A binder for the heavy-metal-associated domain-containing protein from Clostridia faces a mixed chemical problem. The site lies mostly on β-strands, where aliphatic and aromatic side chains sit among charged and polar ones, so covering the greasy parts means accommodating groups that would otherwise stay in water. Our binder is a nanobody of 117 residues. All structures and binding effects described here are computed, not measured.

The target sequence is: MGSENLILRIEGIRSEDDRLEVKKILESINGVSWVCVDGTAGTAVVVFDPDHTPQDELINAVMEAGYTVKRFFNC

The starting nanobody is: EVQLVESGGGLVQPGGSLTLSCAASGFTSPINYAAWYRQAPGKKRELVAFILADGYTQYMDSVKGRFTISRDNAKNSVYLQMNSLRAEDTAVYYCAAVSDDDDEISWGQGTLVTVSS

Structure prediction before any mutation:
């Protein structure tokens, strides 16, 4: 019912290219409205519709691309 | 040990302004995500705005151009400047934060904002 937001603490972002890759991967998932990635701190914020996309899909997409999701928080 | 304390809420007329403050204490590492959420009566809590460690900010569409989130790292504080307030902005506003070492998001107790004629 409405949107949720997921905060991901990510390891493995080493460059601006990595930051943009993570951003693009998450933005490409159906049900995602906003993606912001702070490559220095390793923080991504994803606003999404849980009825279209479960949070595990978001987490798995980042890990399948070769990044480690150290922690996550659903708010 | 970790505490977030909101202040600055109150009763204001439509078109008015308020500044919300969130004082953080007890964090042992830098805050990498700080945000304001709000919950109106009978509604789910919703994200209003956030600010990341690098200074990046984002706002929900209904508040863009009216609200500004900022932070003061020296005071360990987060602010929400609310301008051109509308009746639909009436809600309890909550501060939330995550630091580098936290396993859990931290929440404040909330501060009530009422926008009424």

Numbering runs sequentially along each chain, not by an antibody scheme. Each variant is made from, and compared with, the best design so far, the incumbent.

With Y33M present, the binder's hold on the target is predicted to loosen. Tyr33, in the binder's CDR1, lies against the target's Ile7 and Val45. The methionine variant cannot be placed reliably, so its contacts are unknown, but I suspect a flexible chain covers this hydrophobic patch less well than a broad ring.

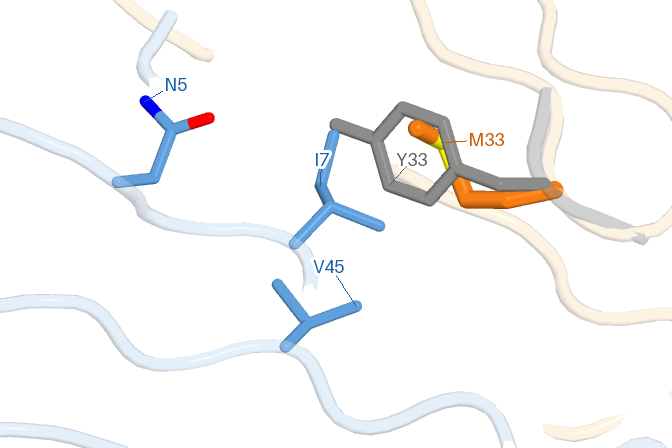
Y33M is laid onto the earlier design's pose near target Asn5, Ile7 and Val45, with the old side chain gray, the new one orange and target residues blue. In every panel, a dashed line is a polar contact in that particular model; the description keeps to bonds found in a majority of the models.

What D100Q does to predicted binding is weaken it. In CDR3, Asp100 forms a salt bridge with target Arg9 and a backbone hydrogen bond with target Arg71. A neutral amide cannot keep the ion pair, but without a dependable pose for the variant we cannot say that this is the cause.

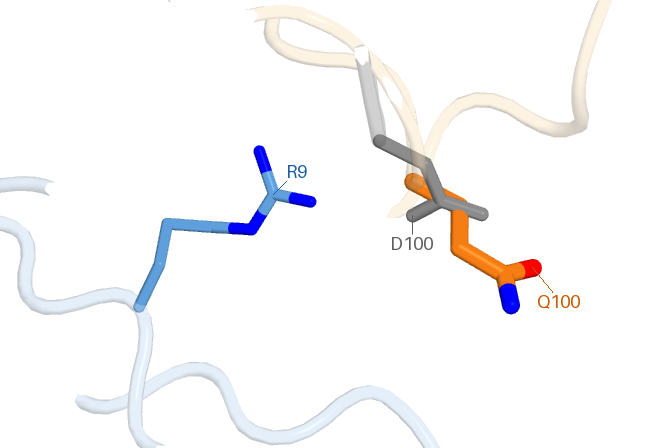
D100Q is shown beside target Arg9.

For the Y33S variant, the computed result is a loss of binding relative to the incumbent. Again the binder's placement is uncertain. Serine retains a hydroxyl but is probably too short to reach target Ile7 and Val45 as the tyrosine ring does.

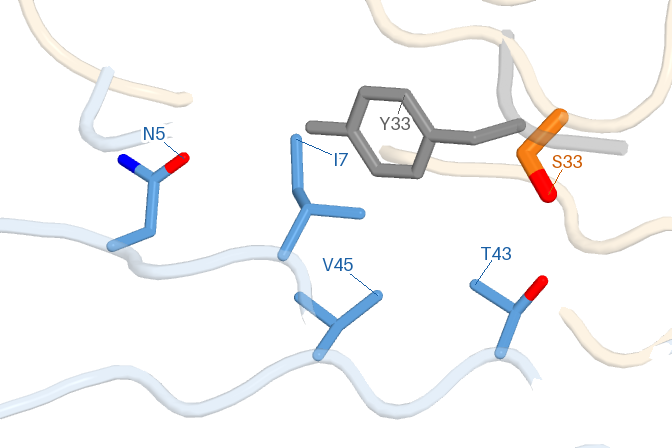
Y33S is laid onto the earlier design's pose, with target Asn5, Ile7, Thr43 and Val45.

Per the model, binding after D54S moves upward. Asp54 in CDR2 makes a backbone hydrogen bond to target Asp38, but this holds two negative charges close together. Serine keeps the backbone bond and adds a side-chain hydrogen bond to the same residue, apparently trading repulsion for attraction. This variant becomes the incumbent.

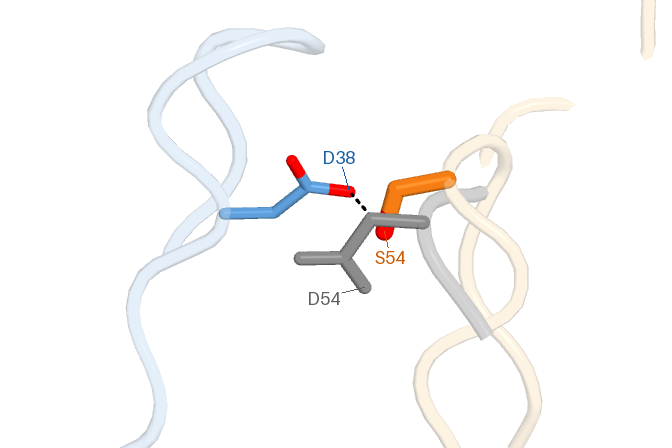
D54S is shown beside target Asp38.

N32V is predicted to stabilize the complex. Asn32 in CDR1 rests against target Arg9; valine keeps that contact and also reaches target Ala41, while binder Asp100 gains a backbone hydrogen bond to Arg9. A small nonpolar side chain plausibly suits the alanine methyl and the aliphatic stem of the arginine. The replacement is carried forward with D54S.

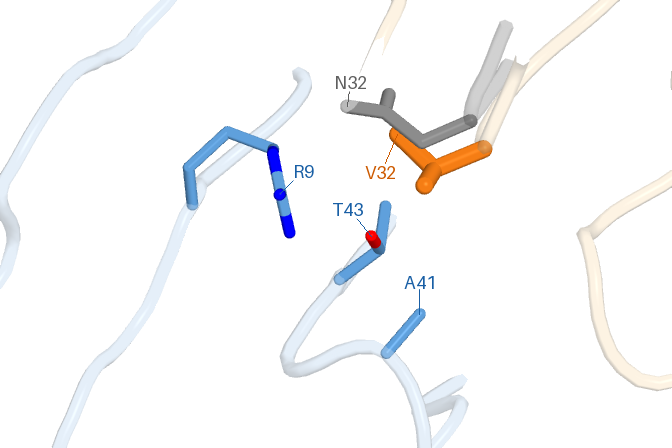
N32V is shown with target Arg9, Ala41 and Thr43.

With Q58R in place, the binder's grip is expected to stay about the same. Gln58 in CDR2 leans on target Trp34, and arginine does likewise. Although a guanidinium can interact well with an indole, no benefit shows here, and the incumbent stands.

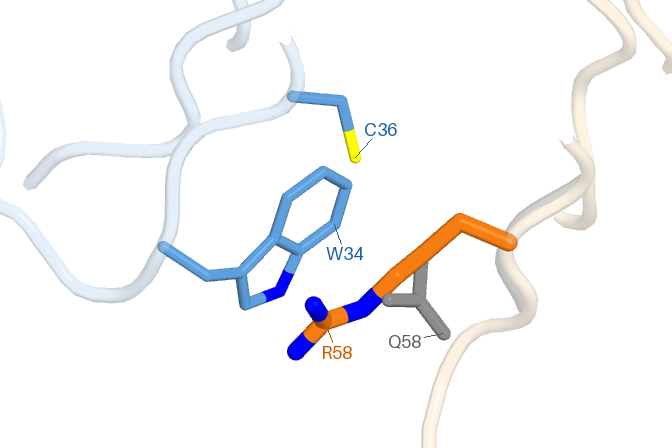
Q58R is shown with target Trp34 and Cys36.

What V98D does to modelled binding is leave it much as it is. The new CDR3 aspartate keeps valine's contact with target Phe73 and forms salt bridges to target Arg9 and Arg71. Other contacts appear too, including a bridge from binder Asp100 to target Lys70. However, Asp100 loses its backbone hydrogen bonds to both arginines, and binder Tyr37 loses its hydrogen bond to target Asn5. Gains and losses may cancel, and valine stays.

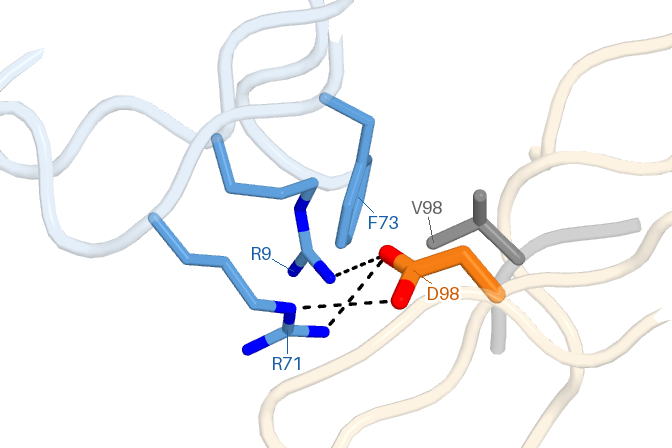
V98D is shown with target Arg9, Arg71 and Phe73.

For E104Y, predicted binding comes out level with the incumbent. Glutamate and tyrosine at this CDR3 position both only graze target Phe73, so the ring finds little to stack on. Binder Asp100 and Asp102 lose their backbone hydrogen bonds to target Arg71 without evident cost. The replacement is not kept.

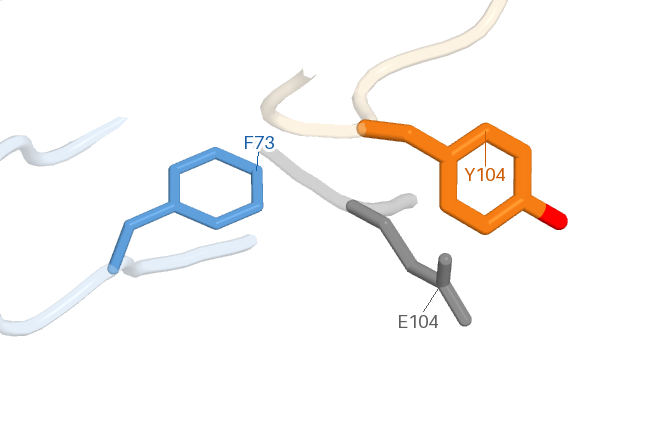
E104Y is shown beside target Phe73.

Per the model, binding after D103E moves neither up nor down. Asp103 in CDR3 has a salt bridge to target Arg71, whereas the longer glutamate merely brushes that arginine and target Phe73. The bridge seems to be worth little, as is common for ion pairs that compete with water.

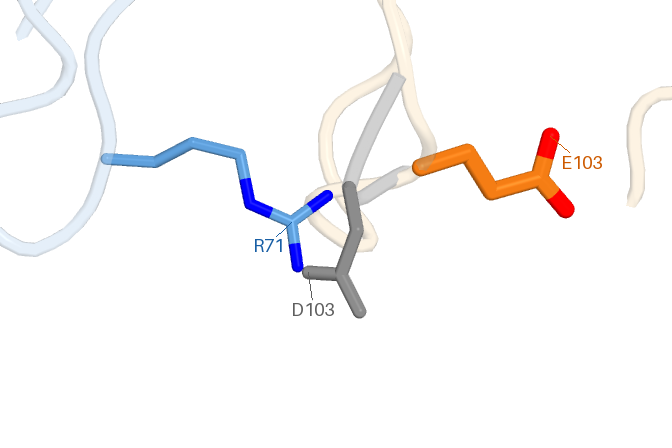
D103E is shown beside target Arg71.

D103Y leaves the computed stability of the complex essentially unchanged. Tyrosine lies against target Arg71 in place of the salt bridge. Elsewhere, binder Leu47 and Leu52 pick up target Trp34 and Val45 respectively, and binder Ile105 slips off target Phe73. The charge at this position again looks dispensable, though the incumbent keeps its Asp103.

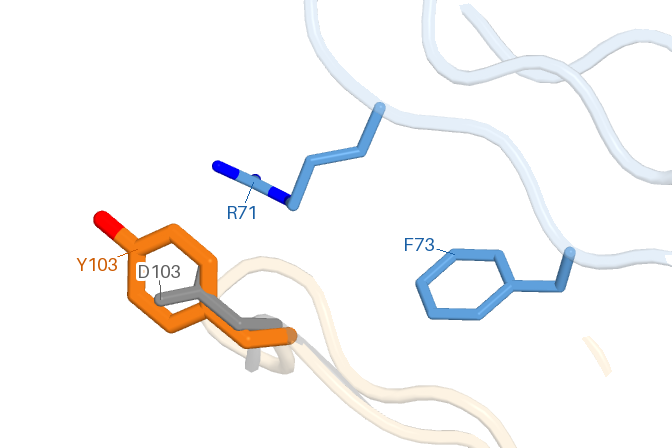
D103Y is shown with target Arg71 and Phe73.

With D100R present, the predicted hold on the target remains about as firm. Arginine retains the backbone hydrogen bond to target Arg9 but gives up the salt bridge and the backbone bond to target Arg71. Since a charge reversal is tolerated, lost charge alone is a poor explanation for D100Q. The two were made on different incumbents, and the contacts do not resolve the difference. The binder retains Asp100.

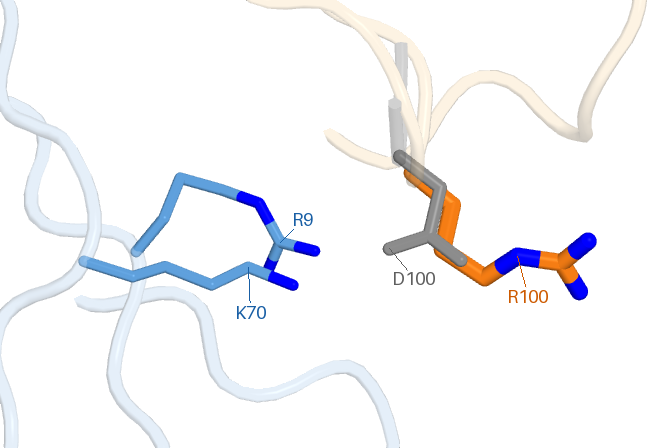
D100R is shown with target Arg9 and Lys70.

What Q58G does to computed binding is strengthen it. Glycine surrenders most of glutamine's contact with target Trp34, while binder Leu52 gains target Val45 and binder Ile105 eases away from target Phe73. Both shifts also accompany D103Y without benefit, so the contacts do not explain the gain. Perhaps dropping a long side chain, which glutamine and arginine both have, lets CDR2 settle more comfortably. Q58G joins the incumbent.

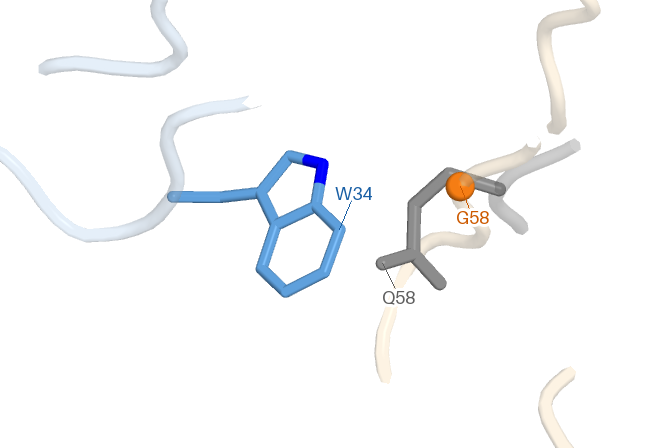
Q58G is shown beside target Trp34.

For the Y56D variant, the prediction is parity in binding with the incumbent. Tyr56 in CDR2 touches target Cys36 and Asp38, and aspartate keeps only Cys36. Binder Ser54 exchanges its side-chain hydrogen bond to Asp38 for simple contact, while binder Leu52 reaches Cys36, which may compensate. The ring appears inessential, but the replacement is not adopted.

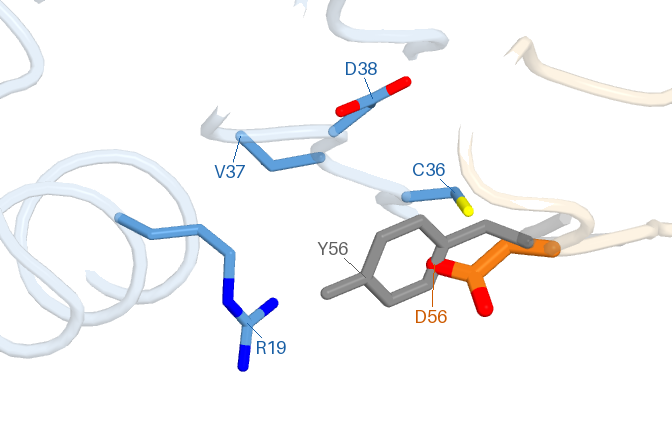
Y56D is shown with target Arg19, Cys36, Val37 and Asp38.

Per the model, binding after Y33E moves sharply downward. In the incumbent, Tyr33 covers target Ile7 and Val45 and also hydrogen-bonds to target Asn5. No trustworthy pose emerges for the variant, but a carboxylate would be a poor partner for that nonpolar patch. Together with the methionine and serine results, this suggests that the ring matters.

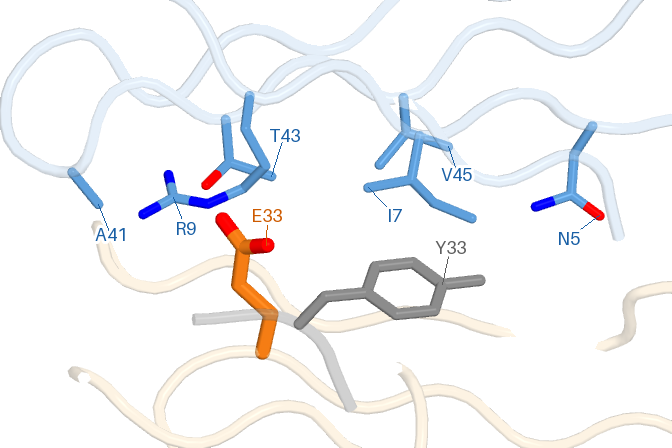
Y33E is laid onto the earlier design's pose, with target Asn5, Ile7, Arg9, Ala41, Thr43 and Val45.

L52P is predicted to destabilize the complex severely. Leu52 in CDR2 spans target Asp38 and Val45, and proline reaches only Asp38. Binder Tyr33 also loses its hydrogen bond to target Asn5, and binder Tyr56 its contact with Asp38. Proline restricts the backbone and lacks an amide hydrogen, so it probably disturbs its neighbours as well as shortening the hydrophobic reach. Leucine stays.

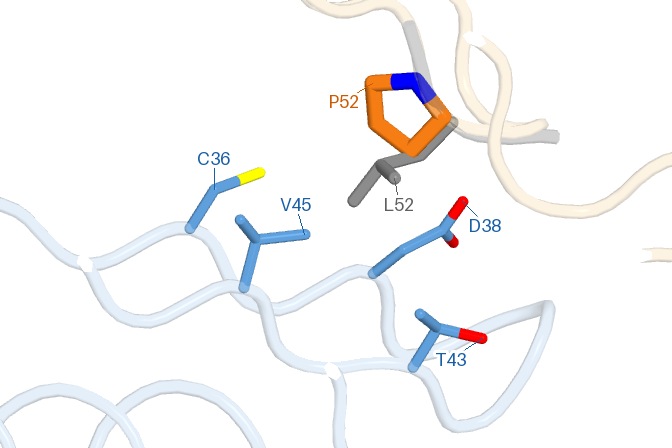
L52P is shown with target Cys36, Asp38, Thr43 and Val45.

With I105N present, the binder's hold is expected to loosen greatly. At this CDR3 position, isoleucine and asparagine alike make only glancing contact with target Phe73 and Cys75. Framework Tyr37 loses its packing against target Asn5, and binder Asp103 gains some against target Arg71. These small shifts hardly account for so large a loss; isoleucine may instead support the binder's own loop. The replacement is discarded.

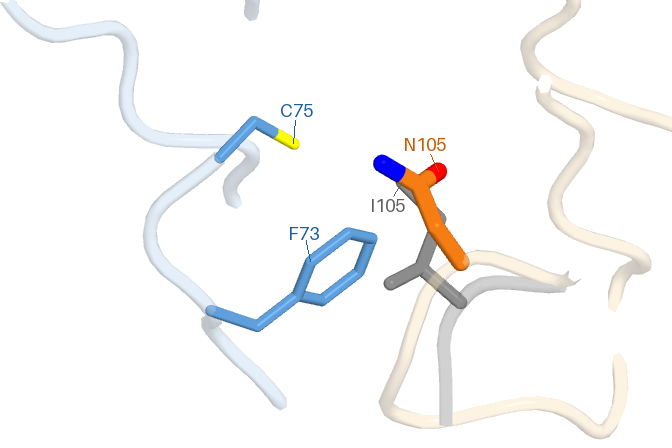
I105N is shown with target Phe73 and Cys75.

The best design of the series is therefore N32V/D54S/Q58G. Its interface is confidently modelled, and its predicted binding is far better than that of the start.

Its sequence is: EVQLVESGGGLVQPGGSLTLSCAASGFTSPIVYAAWYRQAPGKKRELVAFILASGYTGYMDSVKGRFTISRDNAKNSVYLQMNSLRAEDTAVYYCAAVSDDDDEISWGQGTLVTVSS

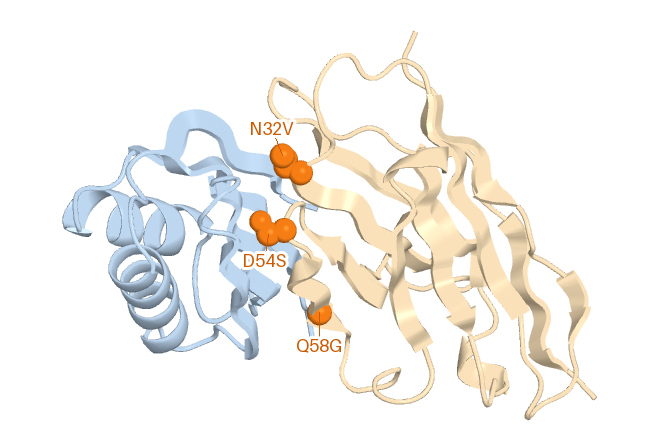
The whole final complex is shown with the target pale blue, the binder pale orange and the side chains that differ from the start as orange spheres.

Against this target, the predictions favor hydrophobic cover for its Ile7 and Val45, supplied by the binder's Tyr33 and Leu52. Around that centre they favor a small nonpolar residue at binder position 32, a small neutral hydrogen-bond donor at 54 facing target Asp38, and, for less obvious reasons, glycine at 58 and isoleucine at 105. Binder Tyr37, Leu47 and Phe50 also line the modelled interface, though no variant tests them.

Binder positions 56, 98, 103 and 104 tolerate the replacements tried, and extra salt bridges to the target's basic residues bring no net predicted gain. Aspartate is a reasonable choice at binder position 100, where the evidence is mixed. What the predictions disfavor in the binder is glutamine at 100, an acid at 54 and loss of the ring at 33, with the heaviest penalties for glutamate at 33, proline at 52 and asparagine at 105.